The target is the KilA-N domain-containing protein from Trichomonas vaginalis.

Target sequence: MKEDKSLQKRIPRSVPKGKEKNYKYMIYTEEMENEEDRDMVMLHLVRRNNKSFYDLAKIYKSDRNWFYRENLPISMTPNEDVKQIVQDTLPQTHYDIKGCTIFTFKEDLPLLKEKITEYFDNFKQAG

Starting binder sequence: GLSPEEKAEYEEMFAEGRELYEEFLAEGIDDERLNLMARLMLQLIDEVANPEEYEEEEGDEESDYQYVAASIRYFKRLLARRRRQ

Here is the predicted structure of the unmutated complex.
């Protein structure tokens, strides 16, 4: 009598109700404060679905917004994956990671961008 | 995560940043892009400081704090460049 309805209600929702949770991922740059570190750069890693983050990213354009993707699923762990890509791509002497900020050399950015882009492009194809 | 000391340091910076944006907007400068930045940053600071009230998705507190701090520093640099013109 009620088993079919009970089973349907017992299955957890696979997609959150209400607003679609299409996460945006941003990597933005910041120059080092010290002149002696001018050949280095900070990469700040952010995943949010907050409108203010998105609107600011669009305003920053290429001046700060180094990498951007949207429509990422909640199950993805892009911050951890990007940190792993840096560790797999660069010698240990070329980077440092503190929280969600990566310190690296400006000369390494083209290679990192290539590898990060390949990761996200392959993930999007699978999704 | 952030230690209580680190969080307090960020929140002090956010309070100074809020004052910076409010003073900028009060000047009434006719610069649509900078005005929009300032308004968005005030909203973002509130969202990061009061996540329950805005019902945003779970974020990484450290990542959010680092982004806001970096954005405040960026705005200061934009203002410095503007004053040279």
């Amino acid at each position: 009598m009620k088993e079919d309805k009970s089973l349907q209600k017992r299955i957890p929702r696979s997609v959150p109700k209400g607003k679609e949770k299409n996460y945006k991922y941003m990597i933005y740059t910041e120059e080092m404060e010290n002149e002696e570190d001018r050949d280095m750069v900070m990469l700040h890693l952010v995943r949010r679905n907050n409108k203010s983050f998105y609107d600011l990213a669009k305003i920053y354009k290429s001046d700060r917004n180094w990498f951007y993707r949207e429509n990422l699923p909640i199950s993805m762990t892009p911050n951890e994956d990007v940190k792993q890509i840096v560790q797999d791509t660069l010698p240990q002497t070329h980077y440092d990671i503190k929280g969600c900020t990566i310190f690296t050399f400006k000369e390494d950015l083209p290679l990192l961008k290539e590898k990060i882009t390949e990761y996200f492009d392959n993930f999007k194809q699978a999704g | 995560g952030l230690s209580p000391e680190e969080k307090a340091e960020y929140e002090e910076m956010f309070a100074e940043g809020r004052e910076l944006y409010e003073e900028f907007l009060a000047e009434g400068i006719d610069d649509e892009r900078l005005n929009l930045m300032a308004r968005l940053m005030l909203q973002l600071i509130d969202e990061v400081a009061n996540p329950e009230e805005y019902e945003e998705e779970e974020g990484d507190e450290e990542s959010d704090y680092q982004y806001v701090a970096a954005s405040i520093r960026y705005f200061k640099r934009l203002l410095a460049r503007r004053r040279r013109q």

All structures here were modelled and all binding outcomes predicted by scoring those models, not measured.

## Round 1: Glu62Asp and Ser63Gln

In the binder's helix 3, Glu62 grazed target Gly99, while Ser63 hydrogen-bonded to the backbone of target Leu45 and lay against Cys100. The predicted effect of Glu62Asp with Ser63Gln was strongly negative. No reliable pose emerged, but glutamine may be too long for a site where serine sat close to the target backbone.

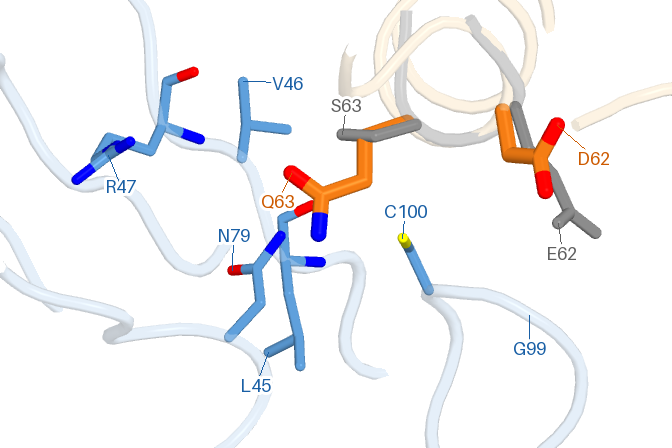
Ser63Gln and Glu62Asp laid onto the earlier pose, with old side chains gray, new ones orange and target residues, including Leu45, Gly99 and Cys100, blue. In every panel, a dashed line is a polar contact in that particular model; the text goes by what most predictions agree on, which may be fewer bonds.

## Round 2: Gln43Arg and Tyr74Phe

Gln43, in helix 2, only brushed target Ser52. Tyr74, in helix 3, rested against target Tyr60, Asp63 and Arg64 and hydrogen-bonded to Asp63. With Gln43Arg and Tyr74Phe, the score was essentially unchanged, and the starting design stayed. Arg43 remained peripheral and Phe74 lost the Asp63 contacts, suggesting that the tyrosine hydroxyl contributed little.

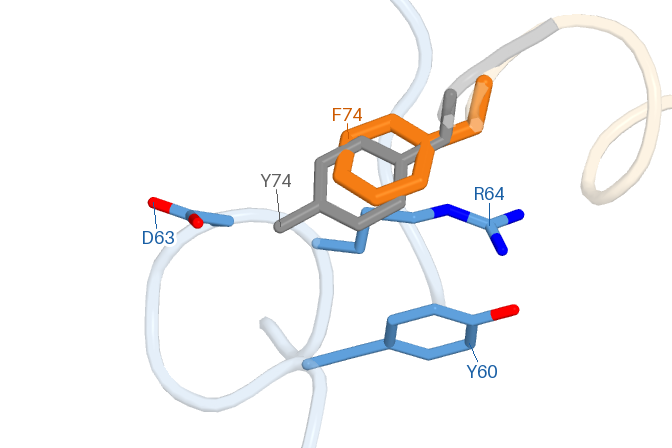
Tyr74Phe beside target Tyr60, Asp63 and Arg64.

## Round 3: Glu22Arg and Tyr67Phe

Glu22, in helix 1, had no lasting target contact, whereas Tyr67, in helix 3, sat among target Tyr28, Val46, Phe53 and Tyr60. The variant with Glu22Arg and Tyr67Phe was predicted to bind more tightly and became the best design so far.

Phe67 kept those neighbours and a backbone hydrogen bond to target Tyr28, and added Met26. This largely hydrophobic pocket probably prefers a ring with no hydroxyl to bury. Arg22 stayed off the interface, though its contribution was not tested separately.

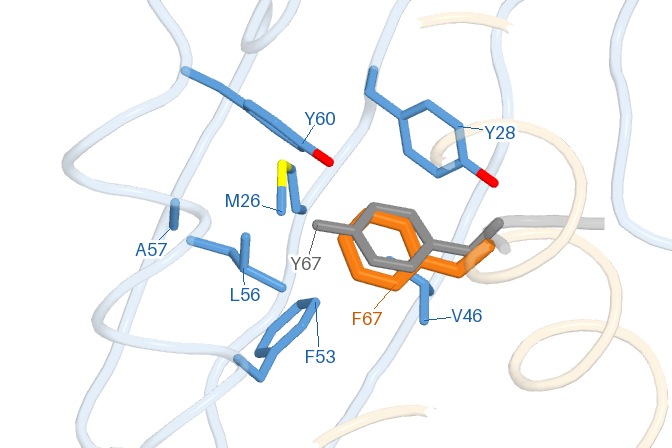
Tyr67Phe among target Met26, Tyr28, Val46, Phe53 and Tyr60.

## Round 4: Glu47Tyr and Val48Glu

On helix 2, Glu47 hydrogen-bonded to target Asn50 and Ser52, and Val48 just reached target Arg48. Together, Glu47Tyr and Val48Glu had a neutral predicted effect and were not kept. Tyr47 leaned on Asn50 without either hydrogen bond, while Glu48 formed a salt bridge with Arg48, so loss and gain may have cancelled.

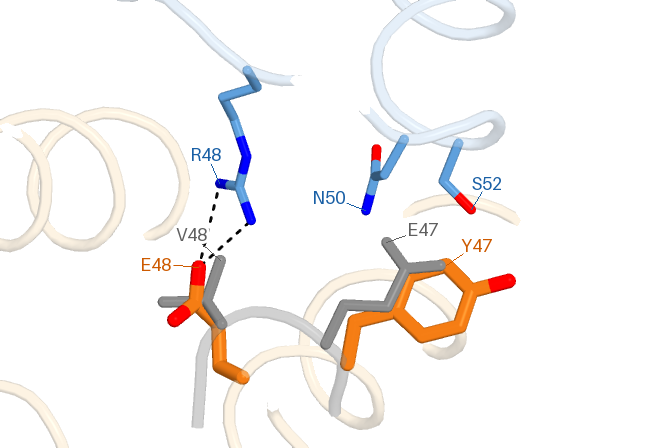
Glu47Tyr and Val48Glu with target Arg48, Asn50 and Ser52.

## Round 5: Leu36Ala and Leu44Tyr

Two helix 2 leucines changed: Leu36, against target Ile59, became alanine, and Leu44, against target Arg48 and Leu56, became tyrosine. The variant scored about level with the best design so far and was set aside. Ala36 scarcely reached Ile59, but Tyr44 spread onto target Asn50, Ser52 and Phe53, perhaps making up for the lost packing.

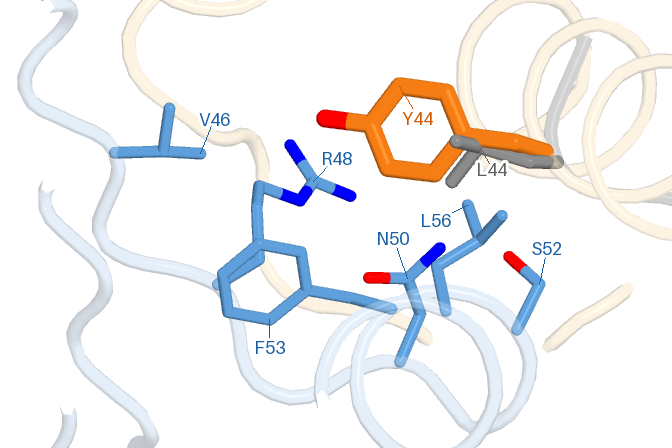
Leu44Tyr with target Arg48, Asn50, Ser52, Phe53 and Leu56.

## Round 6: Phe67Trp and Arg73His

Phe67Trp enlarged the ring in the hydrophobic pocket, and Arg73His replaced the helix 3 residue that formed a salt bridge with target Glu30. The result was far inferior by the score, and the binder could not be placed with confidence. Tryptophan may overfill the pocket, while histidine, shorter and mostly uncharged, would substitute poorly for arginine.

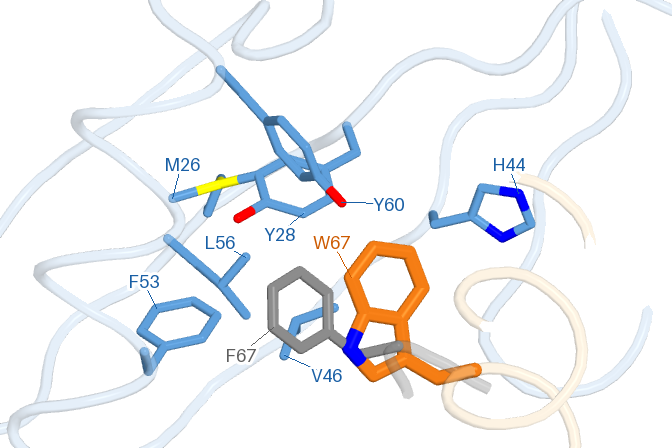
Phe67Trp among target Met26, Tyr28, Val46, Phe53 and Tyr60.

## Round 7: Glu57Asn and Glu58Phe

In the binder's loop before helix 3, Glu57 paired with the charge of target Arg48, and Glu58 lay on target Tyr23 and Ile74. With Glu57Asn and Glu58Phe, the design was predicted to bind more weakly. Asn57 made only glancing contacts, and Phe58 kept Tyr23 but lost Ile74. The loop apparently gave up two interactions with little in return.

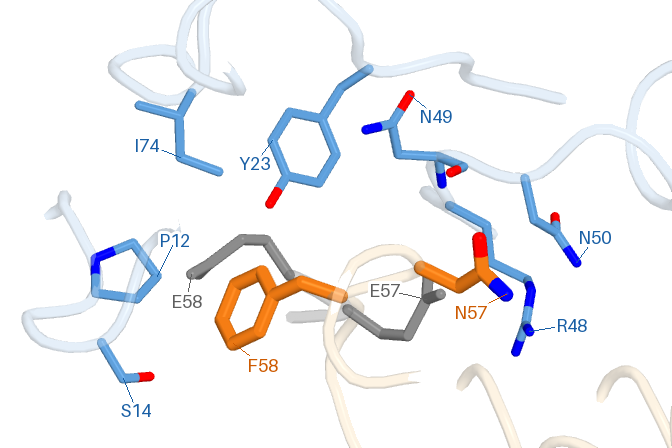
Glu58Phe and Glu57Asn near target Tyr23, Arg48, Asn49 and Ile74.

## Round 8: Leu40Arg and Tyr74His

Leu40, in helix 2, covered target Asp55 and Leu56, and Tyr74 lay against target Tyr60 and Arg64. Leu40Arg with Tyr74His had a large negative predicted effect. There was no dependable pose to inspect. Forcing a charge against the hydrophobic Leu56 is a plausible cause, even with Asp55 nearby, but the histidine may share the blame.

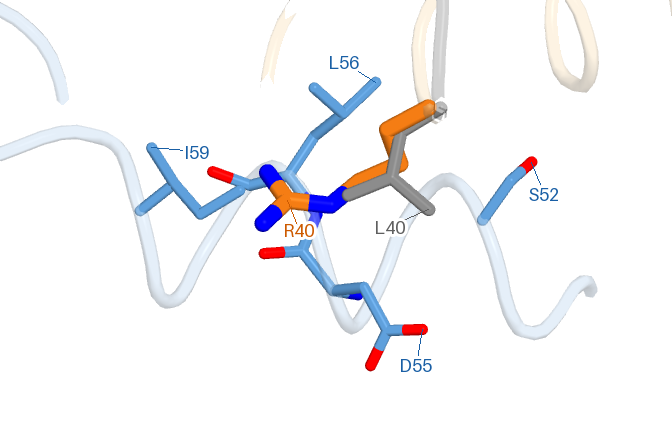
Leu40Arg laid onto the earlier pose, beside target Ser52, Asp55, Leu56 and Ile59.

## Round 9: Leu44Tyr and Glu58Trp

Leu44Tyr again replaced the leucine touching target Arg48 and Leu56, now with Glu58Trp at the loop's contact with target Tyr23 and Ile74. This pair was inferior by the score.

Tyr44 hydrogen-bonded to target Ser52 and Trp58 added target Arg47, yet the binder's Met37 and Met41 came away from target Tyr60 and Leu56, respectively. Since Leu44Tyr had been tolerated in round 5, tryptophan is the likelier cause, though its own contacts do not show why.

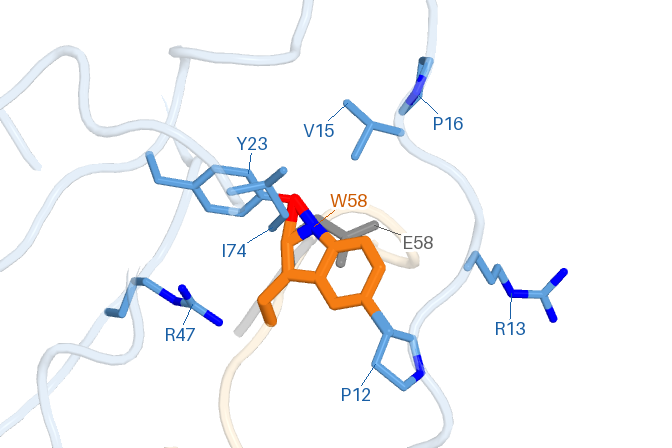
Glu58Trp with target Tyr23, Arg47 and Ile74.

## Round 10: Leu40Ile and Glu58Gln

Leu40Ile reshaped the side chain over target Asp55 and Leu56, and Glu58Gln removed the charge beside target Tyr23 and Ile74. Predicted binding hardly moved, and neither edit was carried forward. Ile40 held both contacts and added target Ser52, while Gln58 merely skimmed target Arg47 and Arg48. Both positions seemed to accept a conservative change.

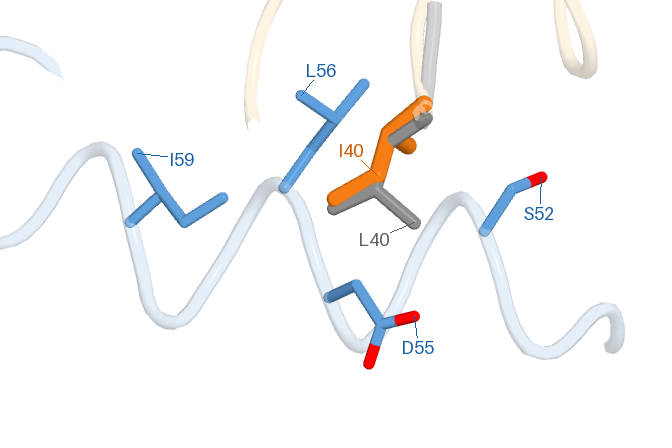
Leu40Ile with target Ser52, Asp55, Leu56 and Ile59.

## Round 11: Glu58Phe and Ser71Pro

Glu58Phe returned at the contact with target Tyr23 and Ile74, joined by Ser71Pro in helix 3, where serine hydrogen-bonded to target Tyr60. The variant was predicted to bind much more weakly and gave no trustworthy pose. Proline lacks the hydroxyl and disrupts helices, which probably explains why the drop exceeded that of round 7.

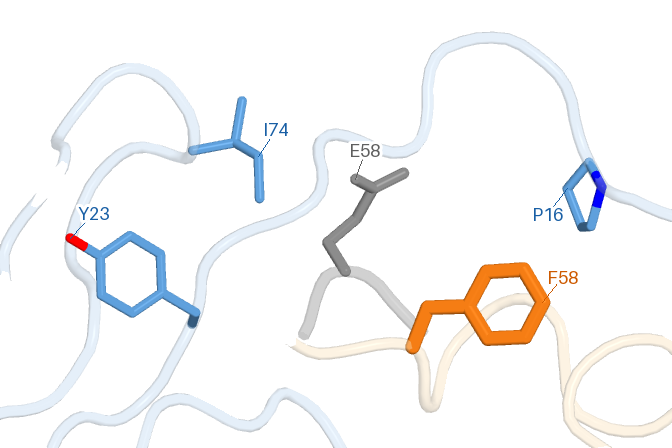
Glu58Phe near target Pro16, Tyr23 and Ile74.

## Round 12: Asp64Met and Ser71Tyr

Asp64Met and Ser71Tyr altered two polar contacts of helix 3, the aspartate's salt bridge with target Arg48 and the serine's hydrogen bond to target Tyr60. By the score, the result was markedly inferior. Both new residues touched the same partners, but the polar bonds were gone, the pose shifted and the binder's Phe67 lost Tyr60. The bulky tyrosine may have wedged the helix out of place.

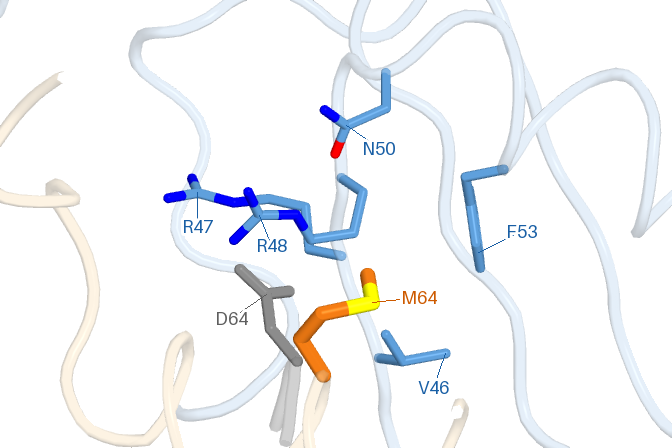
Asp64Met with target Val46, Arg48 and Phe53.

## Round 13: Glu57Gly and Tyr74Val

Glu57Gly removed the loop side chain that bridged to target Arg48, and Tyr74Val removed the ring lying on target Tyr60 and Arg64. The predicted effect was positive, making this the best design so far.

Gly57 hydrogen-bonded to Arg48 through its backbone, and Val74 settled against target Tyr28, Glu30 and Arg64. The binder's Ser63 and Gln66 gained hydrogen bonds to the target backbone at Leu45 and Lys98, respectively. A more flexible loop, a smaller residue at 74, or both may have let helix 3 seat better.

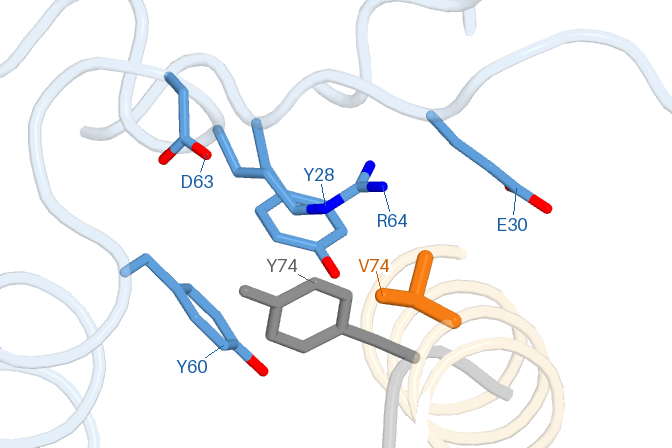
Tyr74Val with target Tyr28, Glu30, Tyr60 and Arg64.

## Round 14: Leu44Met and Gln66Glu

Leu44 still touched target Arg48 and Leu56, while Gln66, in helix 3, hydrogen-bonded to target Thr101 and the backbone of Lys98 and Cys100. After Leu44Met and Gln66Glu, the design was predicted to bind far more weakly.

Met44 widened its packing, but Glu66 lost all those hydrogen bonds. Glutamine's amide can donate to backbone carbonyls and a carboxylate cannot, so Gln66Glu is the more probable cause.

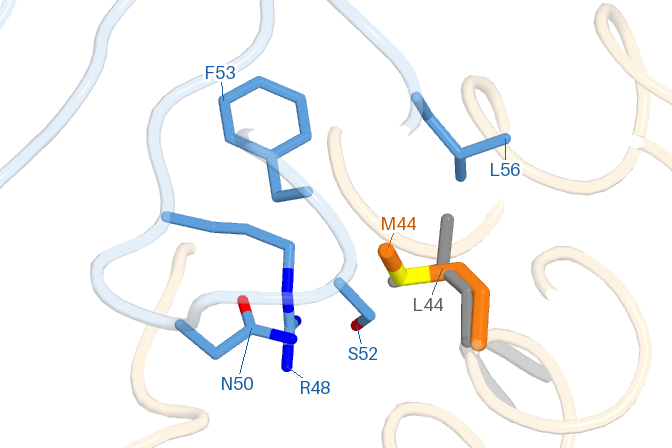
Leu44Met with target Arg48, Ser52, Phe53 and Leu56.

## Round 15: Asp60Ile and Val74Tyr

Asp60Ile changed a loop residue that brushed target Asn79 and Cys100, and Val74Tyr restored the ring where valine met target Tyr28, Glu30 and Arg64. The predicted effect was strongly negative. Ile60 only grazed target Arg48, and Tyr74 went back to target Tyr60 and Arg64. That fits a preference for a smaller residue at 74, although losing the loop aspartate could also have mattered.

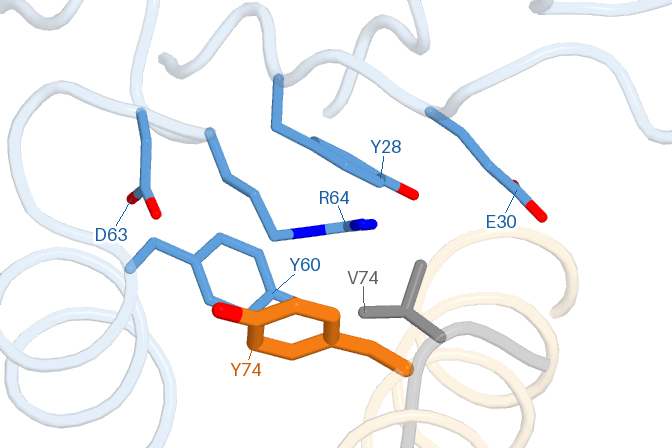
Val74Tyr with target Tyr28, Glu30, Tyr60 and Arg64.

## Round 16: Leu36Glu and Glu58Leu

Leu36 rested on target Ile59, while Glu58 by now made only light contacts, including target Tyr23 and Ile74. Leu36Glu with Glu58Leu proved greatly inferior by the score.

The contacts explain little: Glu36 still touched Ile59 and Leu58 stayed peripheral, though the binder's Gln66 lost its bond to target Thr101. Holding a carboxylate against hydrophobic Ile59 may cost more than shortening the side chain did in round 5.

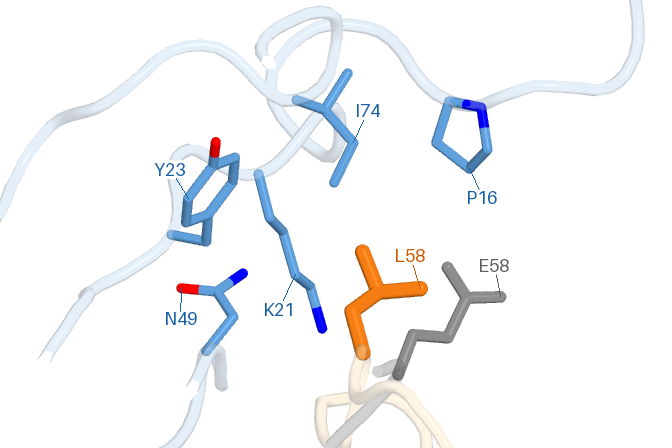
Glu58Leu near target Tyr23, Asn49 and Ile74.

## Round 17: Val74Asp and Arg77Lys

In helix 3, Val74 touched target Tyr28, Glu30 and Arg64, and Arg77 lay along target Glu30 and Glu31, forming a salt bridge with the former. Val74Asp with Arg77Lys was superior by the score, and both edits were kept.

Asp74 formed a salt bridge with target Arg64, and Lys77 formed another with target Glu33. Matching the charges on this patch probably helped, but the two contributions cannot be separated.

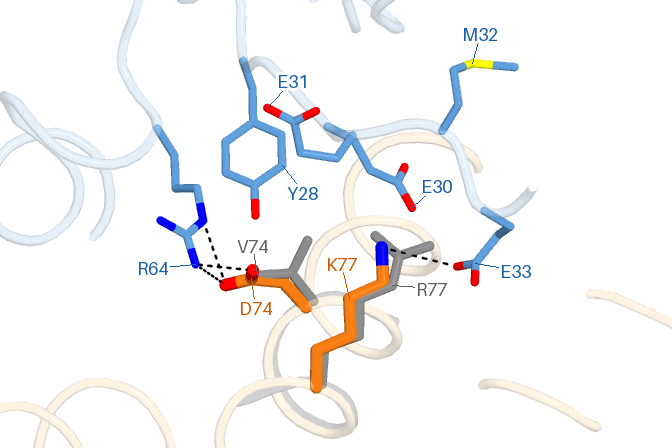
Val74Asp and Arg77Lys with target Glu30, Glu31, Glu33 and Arg64.

## Round 18: Phe67Met and Ala70Ile

Phe67 filled the hydrophobic pocket, and Ala70, a helical turn away, sat against target Tyr28 and His44. With Phe67Met and Ala70Ile, the design was predicted to bind much more weakly, and its placement was uncertain. Methionine may fit the aromatic surroundings less well than a flat ring, and isoleucine may need more room than the site offers.

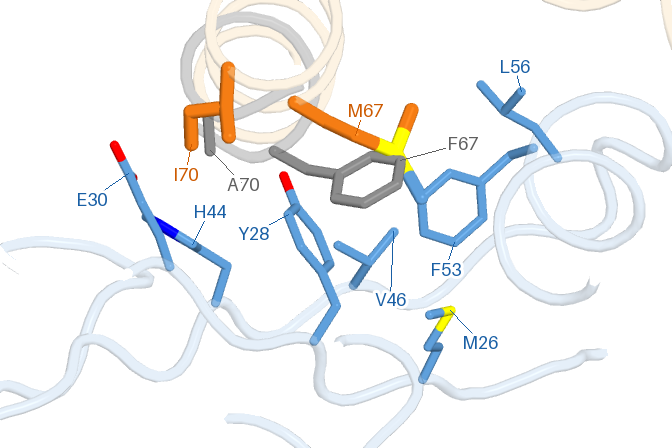
Phe67Met and Ala70Ile with target Met26, Tyr28, His44, Val46 and Phe53.

## The final design

The best design overall came from round 17. It carried Glu22Arg, Glu57Gly, Tyr67Phe, Tyr74Asp and Arg77Lys relative to the start, was predicted to bind far more tightly than that design, and had a confidently modelled interface.

Final sequence: GLSPEEKAEYEEMFAEGRELYREFLAEGIDDERLNLMARLMLQLIDEVANPEEYEEGEGDEESDYQFVAASIRDFKKLLARRRRQ

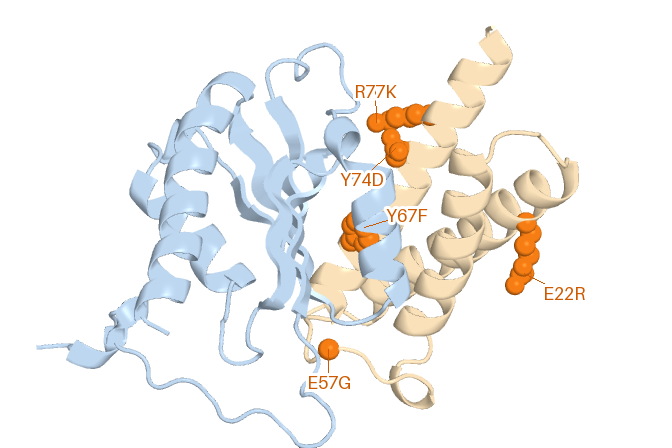
The whole final complex, with the target pale blue, the binder pale orange and side chains that differ from the start as orange spheres.

## What this target wants from a binder

Edits came in pairs, so preferences at single positions are inferences. On the binder's helix 3, the predictions favor phenylalanine at 67, in the pocket of target Met26, Tyr28, Val46, Phe53 and Tyr60, flanked by small residues at 63, 70 and 71. They also favor a hydrogen-bond donor such as glutamine at 66, and complementary charges: aspartates at 64 and 74 for target Arg48 and Arg64, and basic residues at 73 and 77 for target Glu30 and Glu33.

On helix 2, they favor nonpolar side chains at 36, 40 and 44 over target Leu56 and Ile59, with some freedom of shape. In the loop, they lean toward glycine at 57 and polar residues at 58 and 60.

The predictions argue against charges at binder positions 36 and 40, an acid at 66, large hydrophobic residues at 58, a ring at 74, proline in helix 3, and extra bulk in or around the pocket that holds Phe67.